The starting design is a nanobody of 122 residues directed at a glutaredoxin domain-containing protein.

Target sequence: MNYVKVKVYATTTCPYCTMIADWLTDKKVAFEKILVDQDQKAAIDMVRRTGQMGVPVTEIVLKDGKSEFIIGFNQPQLAYLLGV

Starting nanobody: QVQLVESGGGLVQPGGSLRLSCAASGFISFILMRGWYRQAPGKQRELVARFIGYEDPVYADSVKGRFTISGDNAKNTVYLQMNSLKPEDTAVYYCNARRFSSHGSRGGDEYWGQGTQVTVSS

The predicted pose of the binder on its target:
């Protein structure tokens, strides 16, 4: 495993965000949920870093400190990067 | 629902200045991107200037150094200061706003003003 942290940028009402959280929980991957509908600074930061004006976005922080961003519920890419 | 109200357009001589304003009202929470576009007759609508969170503006090459986008968060208003105007800046200028999407991976909601005419002519 080449990652140290998983962050899911989400909103309180986002169905795909719930699906990602459930999938990560089922795969026993720990993650931090960042509610961008309750934190405008976090929303701005996500948009600047990814160019995405919407959720979900999953950030995988690698051991070298770099991040990979997965847009939407891309299960194959999530599984590949997380080694699950 | 978001309403965008533009003002400040008009007729100006080459080399002159205008300041466009765009006030936003209604449900404005999480409107994260604001900007200005323009459309000259017979041309496609093009980006003039935009920013995210009132910071890190991006400009079209043709206006860089002459136009400045800014904002007043307290008034929910965005401005376009247009200096050193040229005849080729003649266009209808539209303000634009984009809300952060809460519906999965879809893009955010987008809103447009009705447009204000800027004419640069001697």
């Amino acid at each position: 495993m080449n990652y140290v942290k998983v962050k899911v940028y989400a909103t309180t009402t986002c169905p795909y965000c719930t699906m990602i959280a459930d999938w990560l929980t089922d795969k026993k991957v720990a993650f931090e949920k960042i509610l961008v509908d309750q934190d405008q600074k976090a929303a701005i930061d996500m948009v600047r870093r990814t160019g995405q004006m919407g959720v979900p976005v999953t950030e995988i922080v690698l051991k070298d400190g770099k991040s990979e961003f997965i847009i939407g519920f891309n299960q194959p890419q999530l599984a590949y990067l997380l080694g699950v | 629902q978001v309403q965008l109200v533009e003002s400040g357009g008009g007729l100006v001589q080459p080399g002159g200045s205008l300041r466009l304003s765009c006030a936003a009202s209604g449900f404005i929470s999480f409107i994260l991107m604001r900007g200005w576009y323009r459309q000259a007759p017979g041309k496609q609508r093009e980006l003039v200037a935009r920013f995210i969170g009132y910071e890190d503006p991006v400009y079209a090459d043709s206006v860089k150094g002459r136009f400045t986008i800014s904002g007043d968060n307290a008034k929910n208003t965005v401005y376009l200061q247009m200096n050193s105007l040229k005849p080729e800046d003649t266009a209808v200028y539209y303000c634009n706003a984009r809300r952060f999407s809460s519906h999965g991976s879809r893009g955010g909601d987008e809103y447009w003003g009705q447009g204000t005419q800027v004419t640069v002519s001697s």

Numbering runs sequentially along each chain rather than by an antibody scheme. The nanobody's CDR1 and CDR2 sit against the target helix carrying Q40, A43, I44, V47 and R48, while CDR3 forms backbone hydrogen bonds with the target loop at M53 and V55. All structures and binding effects here are inferred by computation, not observed. Each mutant is built on and compared with the reference, the best design up to that point.

The first mutant combines G53->D in CDR2 with F100->L and G104->P in CDR3. G53 grazes target I44 and R48, F100 lies among target V36, A43, M46, V47 and M53 to V55, and G104 makes a backbone hydrogen bond with target V55. The mutant is predicted to bind much more tightly and becomes the reference. D53 rests on target I44, L100 shifts to V36 and D37, and P104 lies against V55 and P56. Binder S101 gains a backbone bond to target V55, though binder I52 loses its hold on R48. Proline may stiffen CDR3 in a fitting shape, but no substitution can be credited alone.

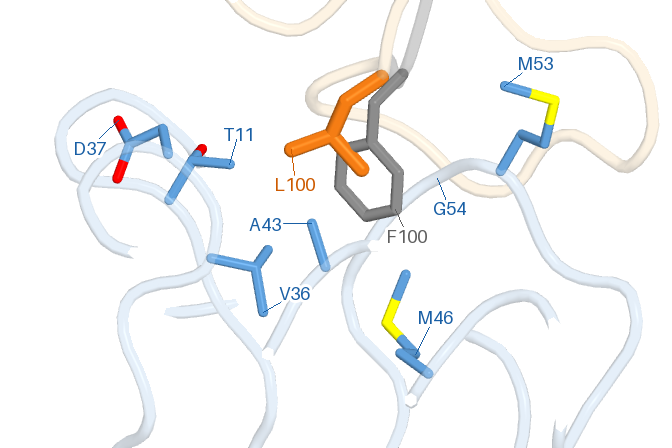
F100->L near target V36, D37 and M53, with the old side chain gray, the new one orange and target residues blue. Throughout, dashed lines are the polar contacts of just the one model drawn; only those that persist from model to model count as bonds in the text.

H103->G and R106->P both alter CDR3, where H103 bonds backbone to backbone with target V55 and R106 brushes target G51 to M53. The calculation strongly disfavors the pair and finds no reliable binding pose. Glycine loosens a backbone, while proline restricts it and removes an amide hydrogen, so either could disturb the loop.

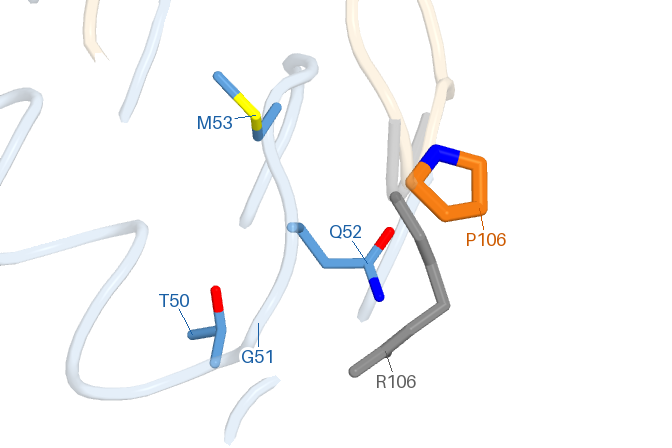
R106->P beside target G51, Q52 and M53.

F30->L shrinks a CDR1 side chain lying along target D37 to Q40, and R106->W replaces the arginine at the edge of target G51 to M53. Predicted binding is about the same, and the reference stays. L30 keeps only target D37, while W106 settles against G51 and Q52. Neither the phenyl ring nor the positive charge seems essential, although a loss and a gain could cancel.

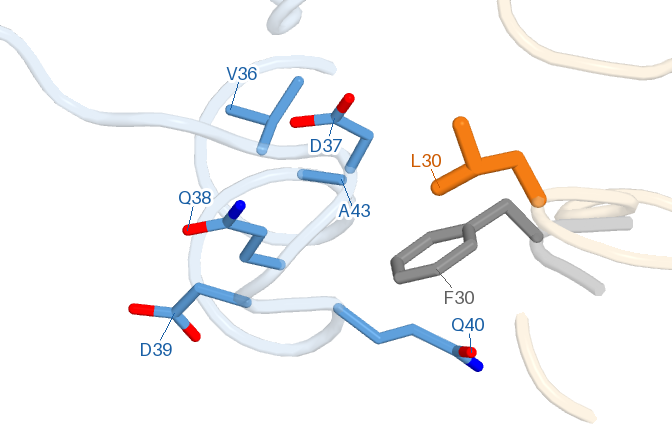
F30->L beside target D37 to Q40.

L32->R comes with R106->V. L32, in CDR1, touches target Q40, A43 and M53, whereas R106 has only marginal contact. This mutant is predicted to bind far worse, with no dependable pose. A charge may be poorly accommodated between target A43 and M53, though the valine could also contribute.

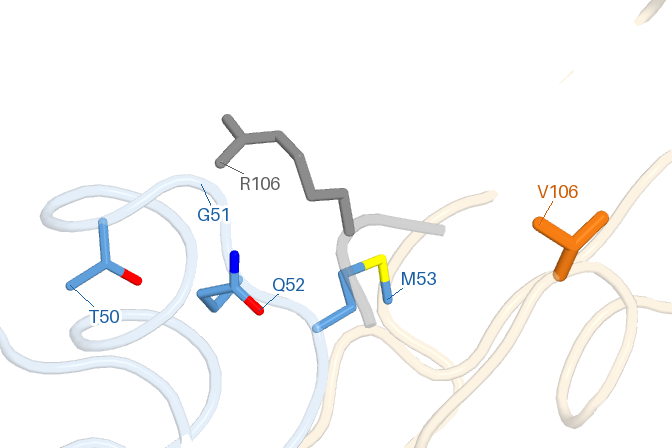
R106->V near target G51 to M53, overlaid on the reference pose.

L100->Y and S101->N change the leucine resting on target V36 and D37 and the serine whose backbone pairs with target M53 and V55. Together they are expected to hurt badly, and the complex cannot be modelled with confidence. Both side chains grow, which may crowd the backbone pairing.

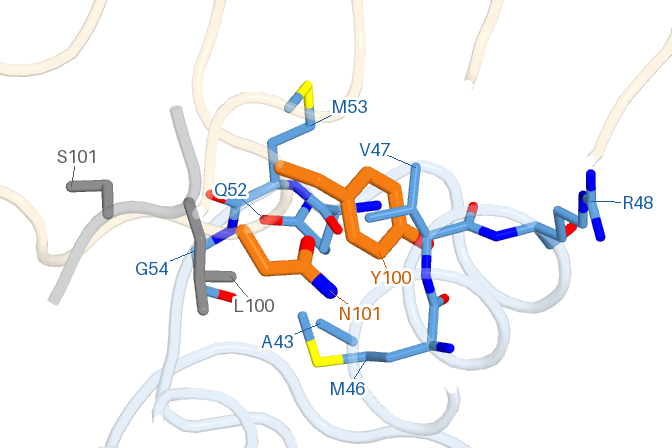
L100->Y and S101->N near target A43, M46 and M53, overlaid on the reference pose.

L100->N and S101->R act on the same contacts, at target V36 and D37 and along the M53 loop. Much weaker binding is predicted, again without a trustworthy pose. Asparagine is a polar partner for target V36, and arginine needs far more room than serine; either might be responsible.

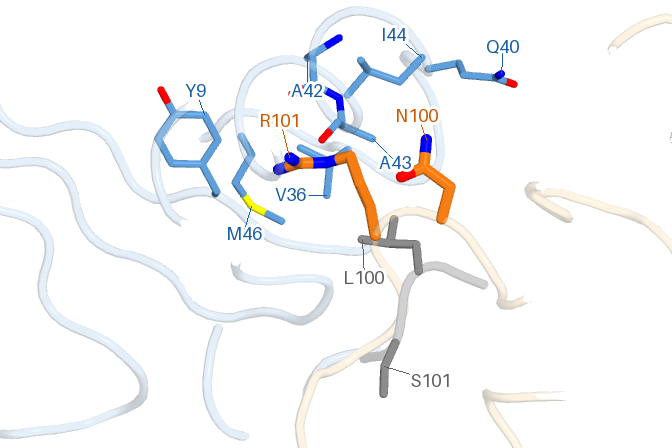
L100->N and S101->R near target V36, A43 and M46, overlaid on the reference pose.

E55->A removes a CDR2 side chain that forms a salt bridge with target R48, and S105->Y replaces a CDR3 serine hydrogen-bonded through the backbone to target Q52, M53 and G54. The mutant is predicted to bind more weakly. A55 hardly reaches R48. Y105 instead lies on target I71 and G72 and bonds to the I71 backbone, while binder H103 loses its bond to target V55. The new contacts apparently do not repay the lost salt bridge and backbone pairing.

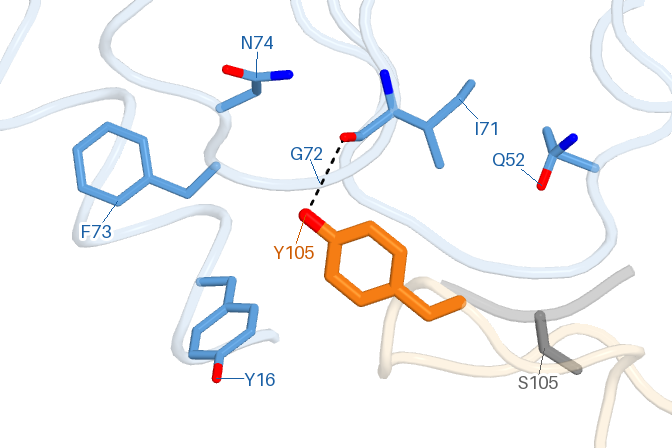
S105->Y with target Y16, Q52, I71 and G72.

In the next mutant, L100->K replaces the leucine on target V36 and D37, and R106->Q the arginine skimming G51 to M53. It is heavily disfavored by the calculation, which yields no credible pose. Lysine might in principle pair with target D37, but it gives up a compact nonpolar contact with V36. The glutamine's share is unknown.

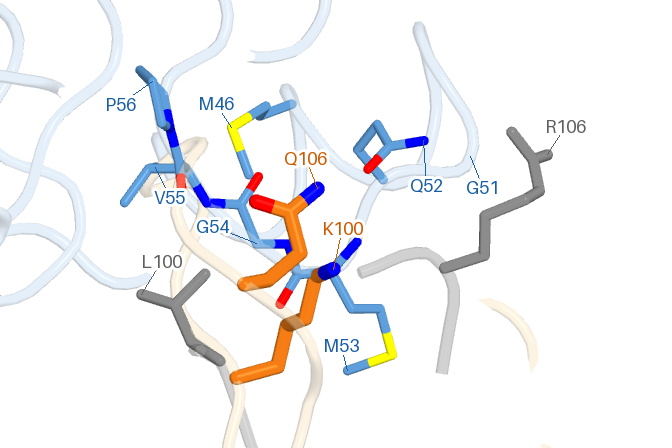
L100->K and R106->Q near target M46 and G51 to P56, overlaid on the reference pose.

R98->Q and G107->Y flank the binding stretch of CDR3. R98 leans on target M53, which G107 only grazes. The mutant is predicted to bind better and becomes the reference. Q98 and Y107 both have only faint contact with M53, and binder I52 gains contact with target I44. These contacts do not explain the improvement; an effect on the loop's own shape is possible.

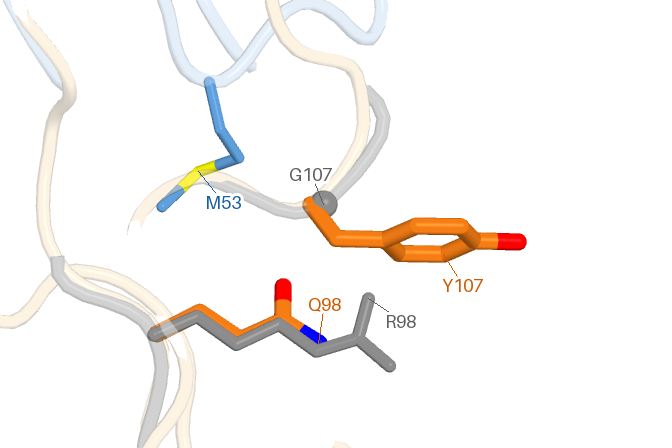
R98->Q and G107->Y around target M53.

F30->R, L32->M and D56->E are made together. F30 covers target D37 to Q40, L32 touches Q40, A43 and M53, and D56 in CDR2 forms a salt bridge with target R48. Far worse binding is predicted, and no pose is convincing. Arginine's attraction to the acidic target D37 and D39 evidently does not rescue the combination, and the cause cannot be assigned.

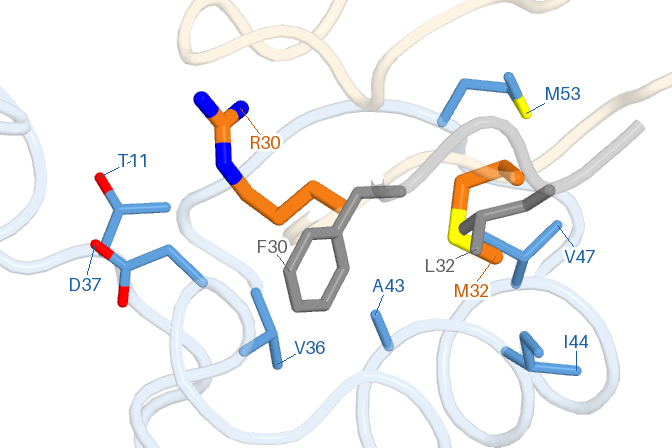
F30->R and L32->M near target D37, A43, I44 and M53.

S101->L, H103->Y and S105->I change residues whose backbones pair with target M53 to V55. The calculation strongly disfavors them and cannot place the nanobody reliably. Backbone bonds still depend on side chains allowing a close approach, and the added bulk may prevent it.

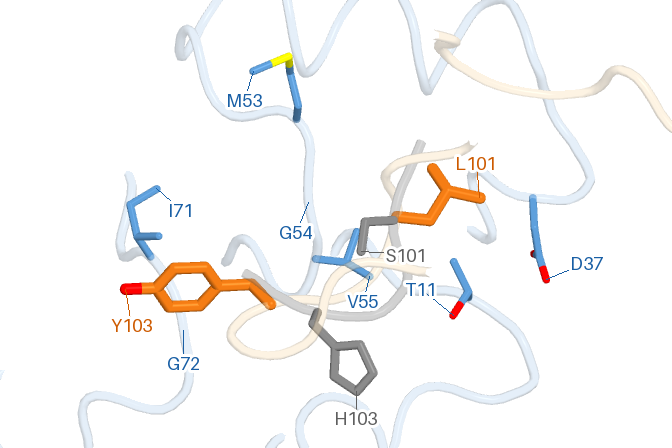
S101->L and H103->Y near target T11 and M53 to V55.

Q98->E puts a charge where glutamine brushes target M53, and P104->G removes the ring resting on target P56. This mutant is predicted to bind much more weakly. E98 contacts M53, but G104 only skims the target. Binder S101 loses its bond to target V55, and binder S102 its bond to T11. That fits a role for proline in organizing CDR3, although the new charge may also matter.

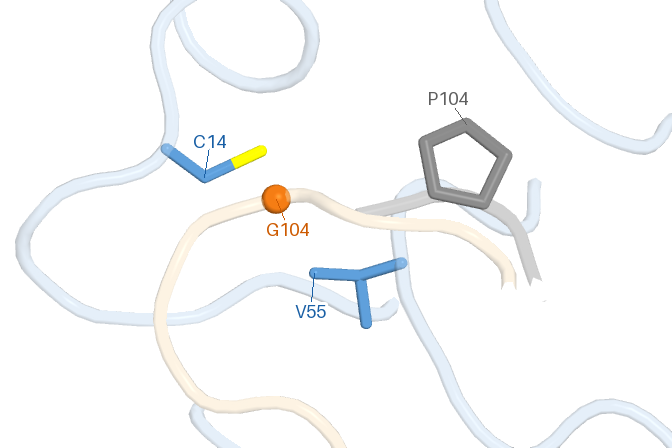
P104->G by target C14 and V55, with the old binder overlaid on the new pose.

D56->W, L100->G and S101->G replace the salt-bridge partner of target R48, the leucine on V36 and the serine paired with M53 and V55. They are expected to hurt greatly, and no reliable pose emerges. The mutant gives up a charge pair and a nonpolar contact, and adjacent glycines probably slacken CDR3.

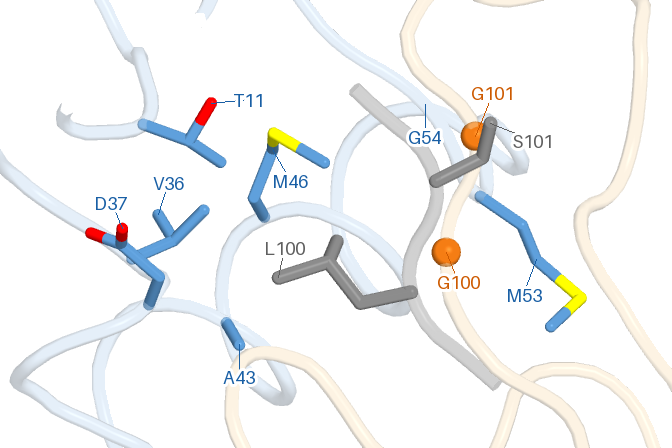
L100->G and S101->G near target T11, V36 and M53.

I52->L and P57->K in CDR2 accompany H103->G. I52 sits on target I44, V47 and R48, P57 makes no lasting contact, and H103 bonds to the backbone of target V55. Predicted binding is essentially unchanged, so the reference stays. L52 keeps the same partners, K57 stays clear of the target, and G103 retains the backbone bond. The histidine side chain thus looks dispensable, which makes R106->P the likelier problem in the earlier mutant with H103->G.

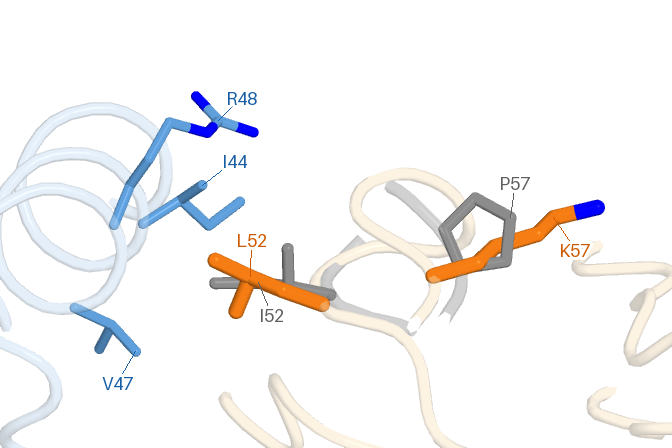
I52->L and P57->K with target I44, V47 and R48.

F30->N is paired with I52->L, changing the ring along target D37 to Q40 and the isoleucine on I44, V47 and R48. The calculation favors this mutant, which becomes the reference. N30 hydrogen-bonds to the backbone of target D37, L52 keeps its partners, and binder L32 gains target I44. Since I52->L was part of a neutral mutant, the asparagine is the likelier contributor, plausibly because a small amide suits this polar edge. It is not tested alone, however.

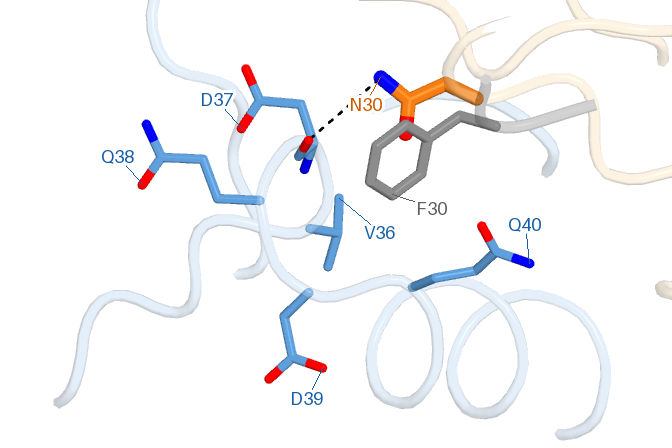
F30->N beside target V36 to Q40.

L52->V shortens the side chain on target I44, V47 and R48, while S102->A alters a serine that hydrogen-bonds to target T11 and T13 and touches C14. Binding is predicted to be much weaker. V52 reaches only I44, A102 loses the hydrogen bonds, and binder L32 and D53 lose contact with target I44. Trimming probably loosens both patches.

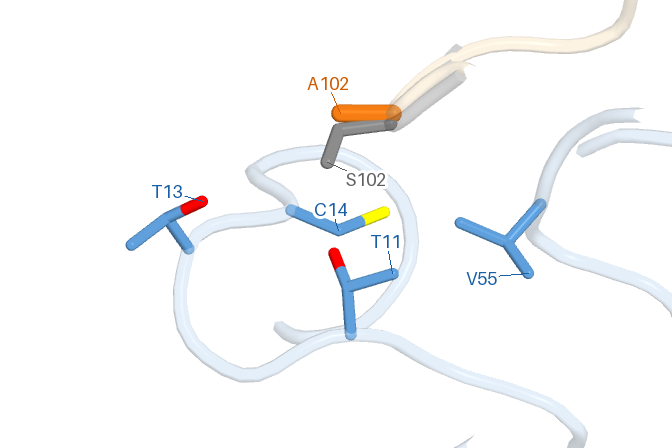
S102->A with target T11, T13, C14 and V55.

R99->K changes a residue with slight contact to target M53, and S102->P replaces the serine bonded to T11 and T13. The mutant is predicted to bind worse. K99 remains peripheral, and P102 merely brushes the threonines. As with alanine, losing the serine's hydrogen bonds is the likely cost.

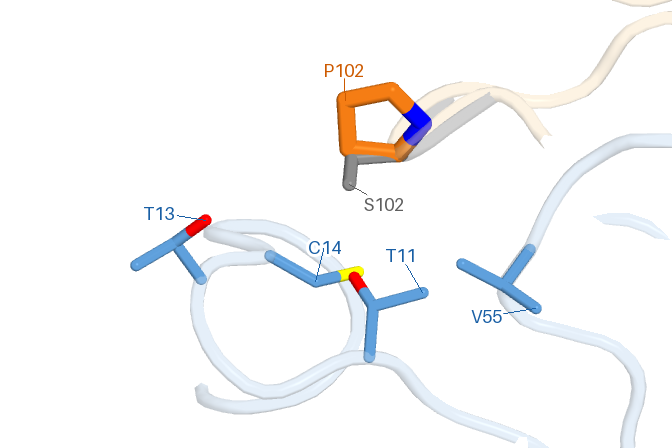
S102->P with target T11, T13, C14 and V55.

S105->R and Y107->E introduce charges where S105 pairs with the backbone of target M53 and G54 and Y107 grazes M53. The calculation strongly disfavors the mutant, leaving its pose uncertain. Like tyrosine and isoleucine, arginine may be too large at position 105, though glutamate near the nonpolar target M53 could hurt too.

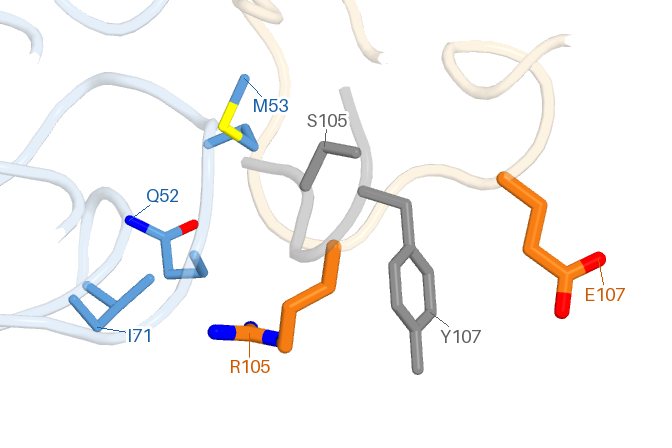
S105->R and Y107->E near target Q52, M53 and I71.

N30->E replaces the amide bonded to the backbone of target D37, and R106->N the arginine skimming G51 to M53. Far weaker binding is predicted. E30 loses that bond and puts a negative charge near D37, a likely source of repulsion. N106 gains a hydrogen bond to target Q52, but binder S105 loses its bond to G54.

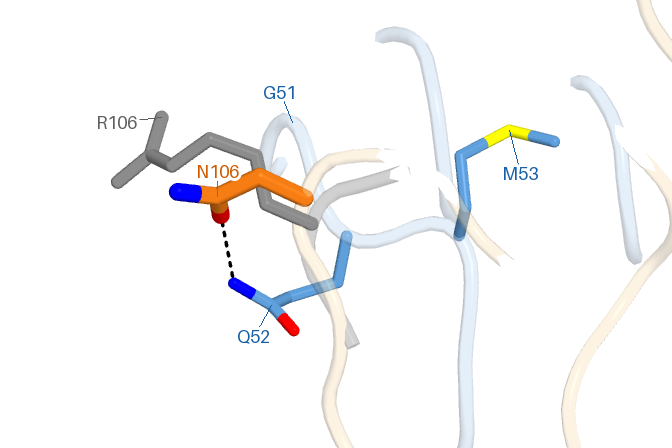
R106->N beside target G51, Q52 and M53.

The best design overall carries F30->N, I52->L, G53->D, R98->Q, F100->L, G104->P and G107->Y. Its interface is modelled with confidence, and it is predicted to bind much more tightly than the start.

Final nanobody: QVQLVESGGGLVQPGGSLRLSCAASGFISNILMRGWYRQAPGKQRELVARFLDYEDPVYADSVKGRFTISGDNAKNTVYLQMNSLKPEDTAVYYCNAQRLSSHPSRYGDEYWGQGTQVTVSS

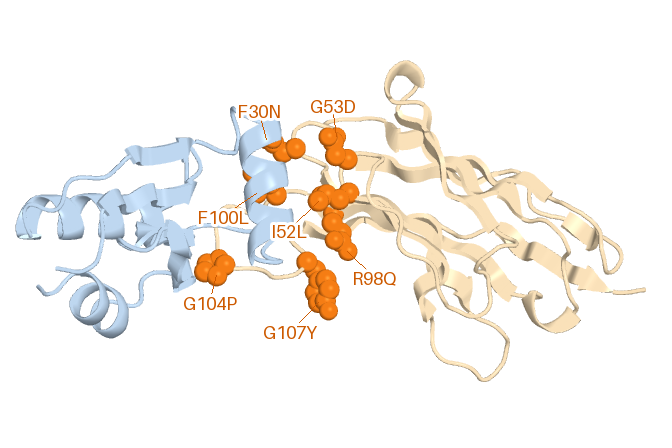
The final complex, with the target pale blue, the binder pale orange and side chains that differ from the start as orange spheres.

For this target, the predictions favor a CDR3 whose backbone pairs with target M53 to V55 through binder positions 101, 103 and 105. They favor serines at 101 and 105, a serine at 102 to bond with target T11 and T13, leucine at 100 against V36, and proline at 104 against P56. Q98 and Y107 are favored as a pair, for unclear reasons.

Along the target helix, the calculation favors leucine at binder position 32, leucine or isoleucine at 52, an aspartate at 53 that bonds to target Q40, and an aspartate at 56 for R48. A neutral amide at binder position 30 suits the backbone of target D37.

The predictions argue against a charge at binder position 30, a polar, charged or absent side chain at 100, bulk at 101 or 105, loss of the hydroxyl at 102, shortening at 52 and proline at 106. Because every mutant combines substitutions, these preferences for individual positions remain inferences.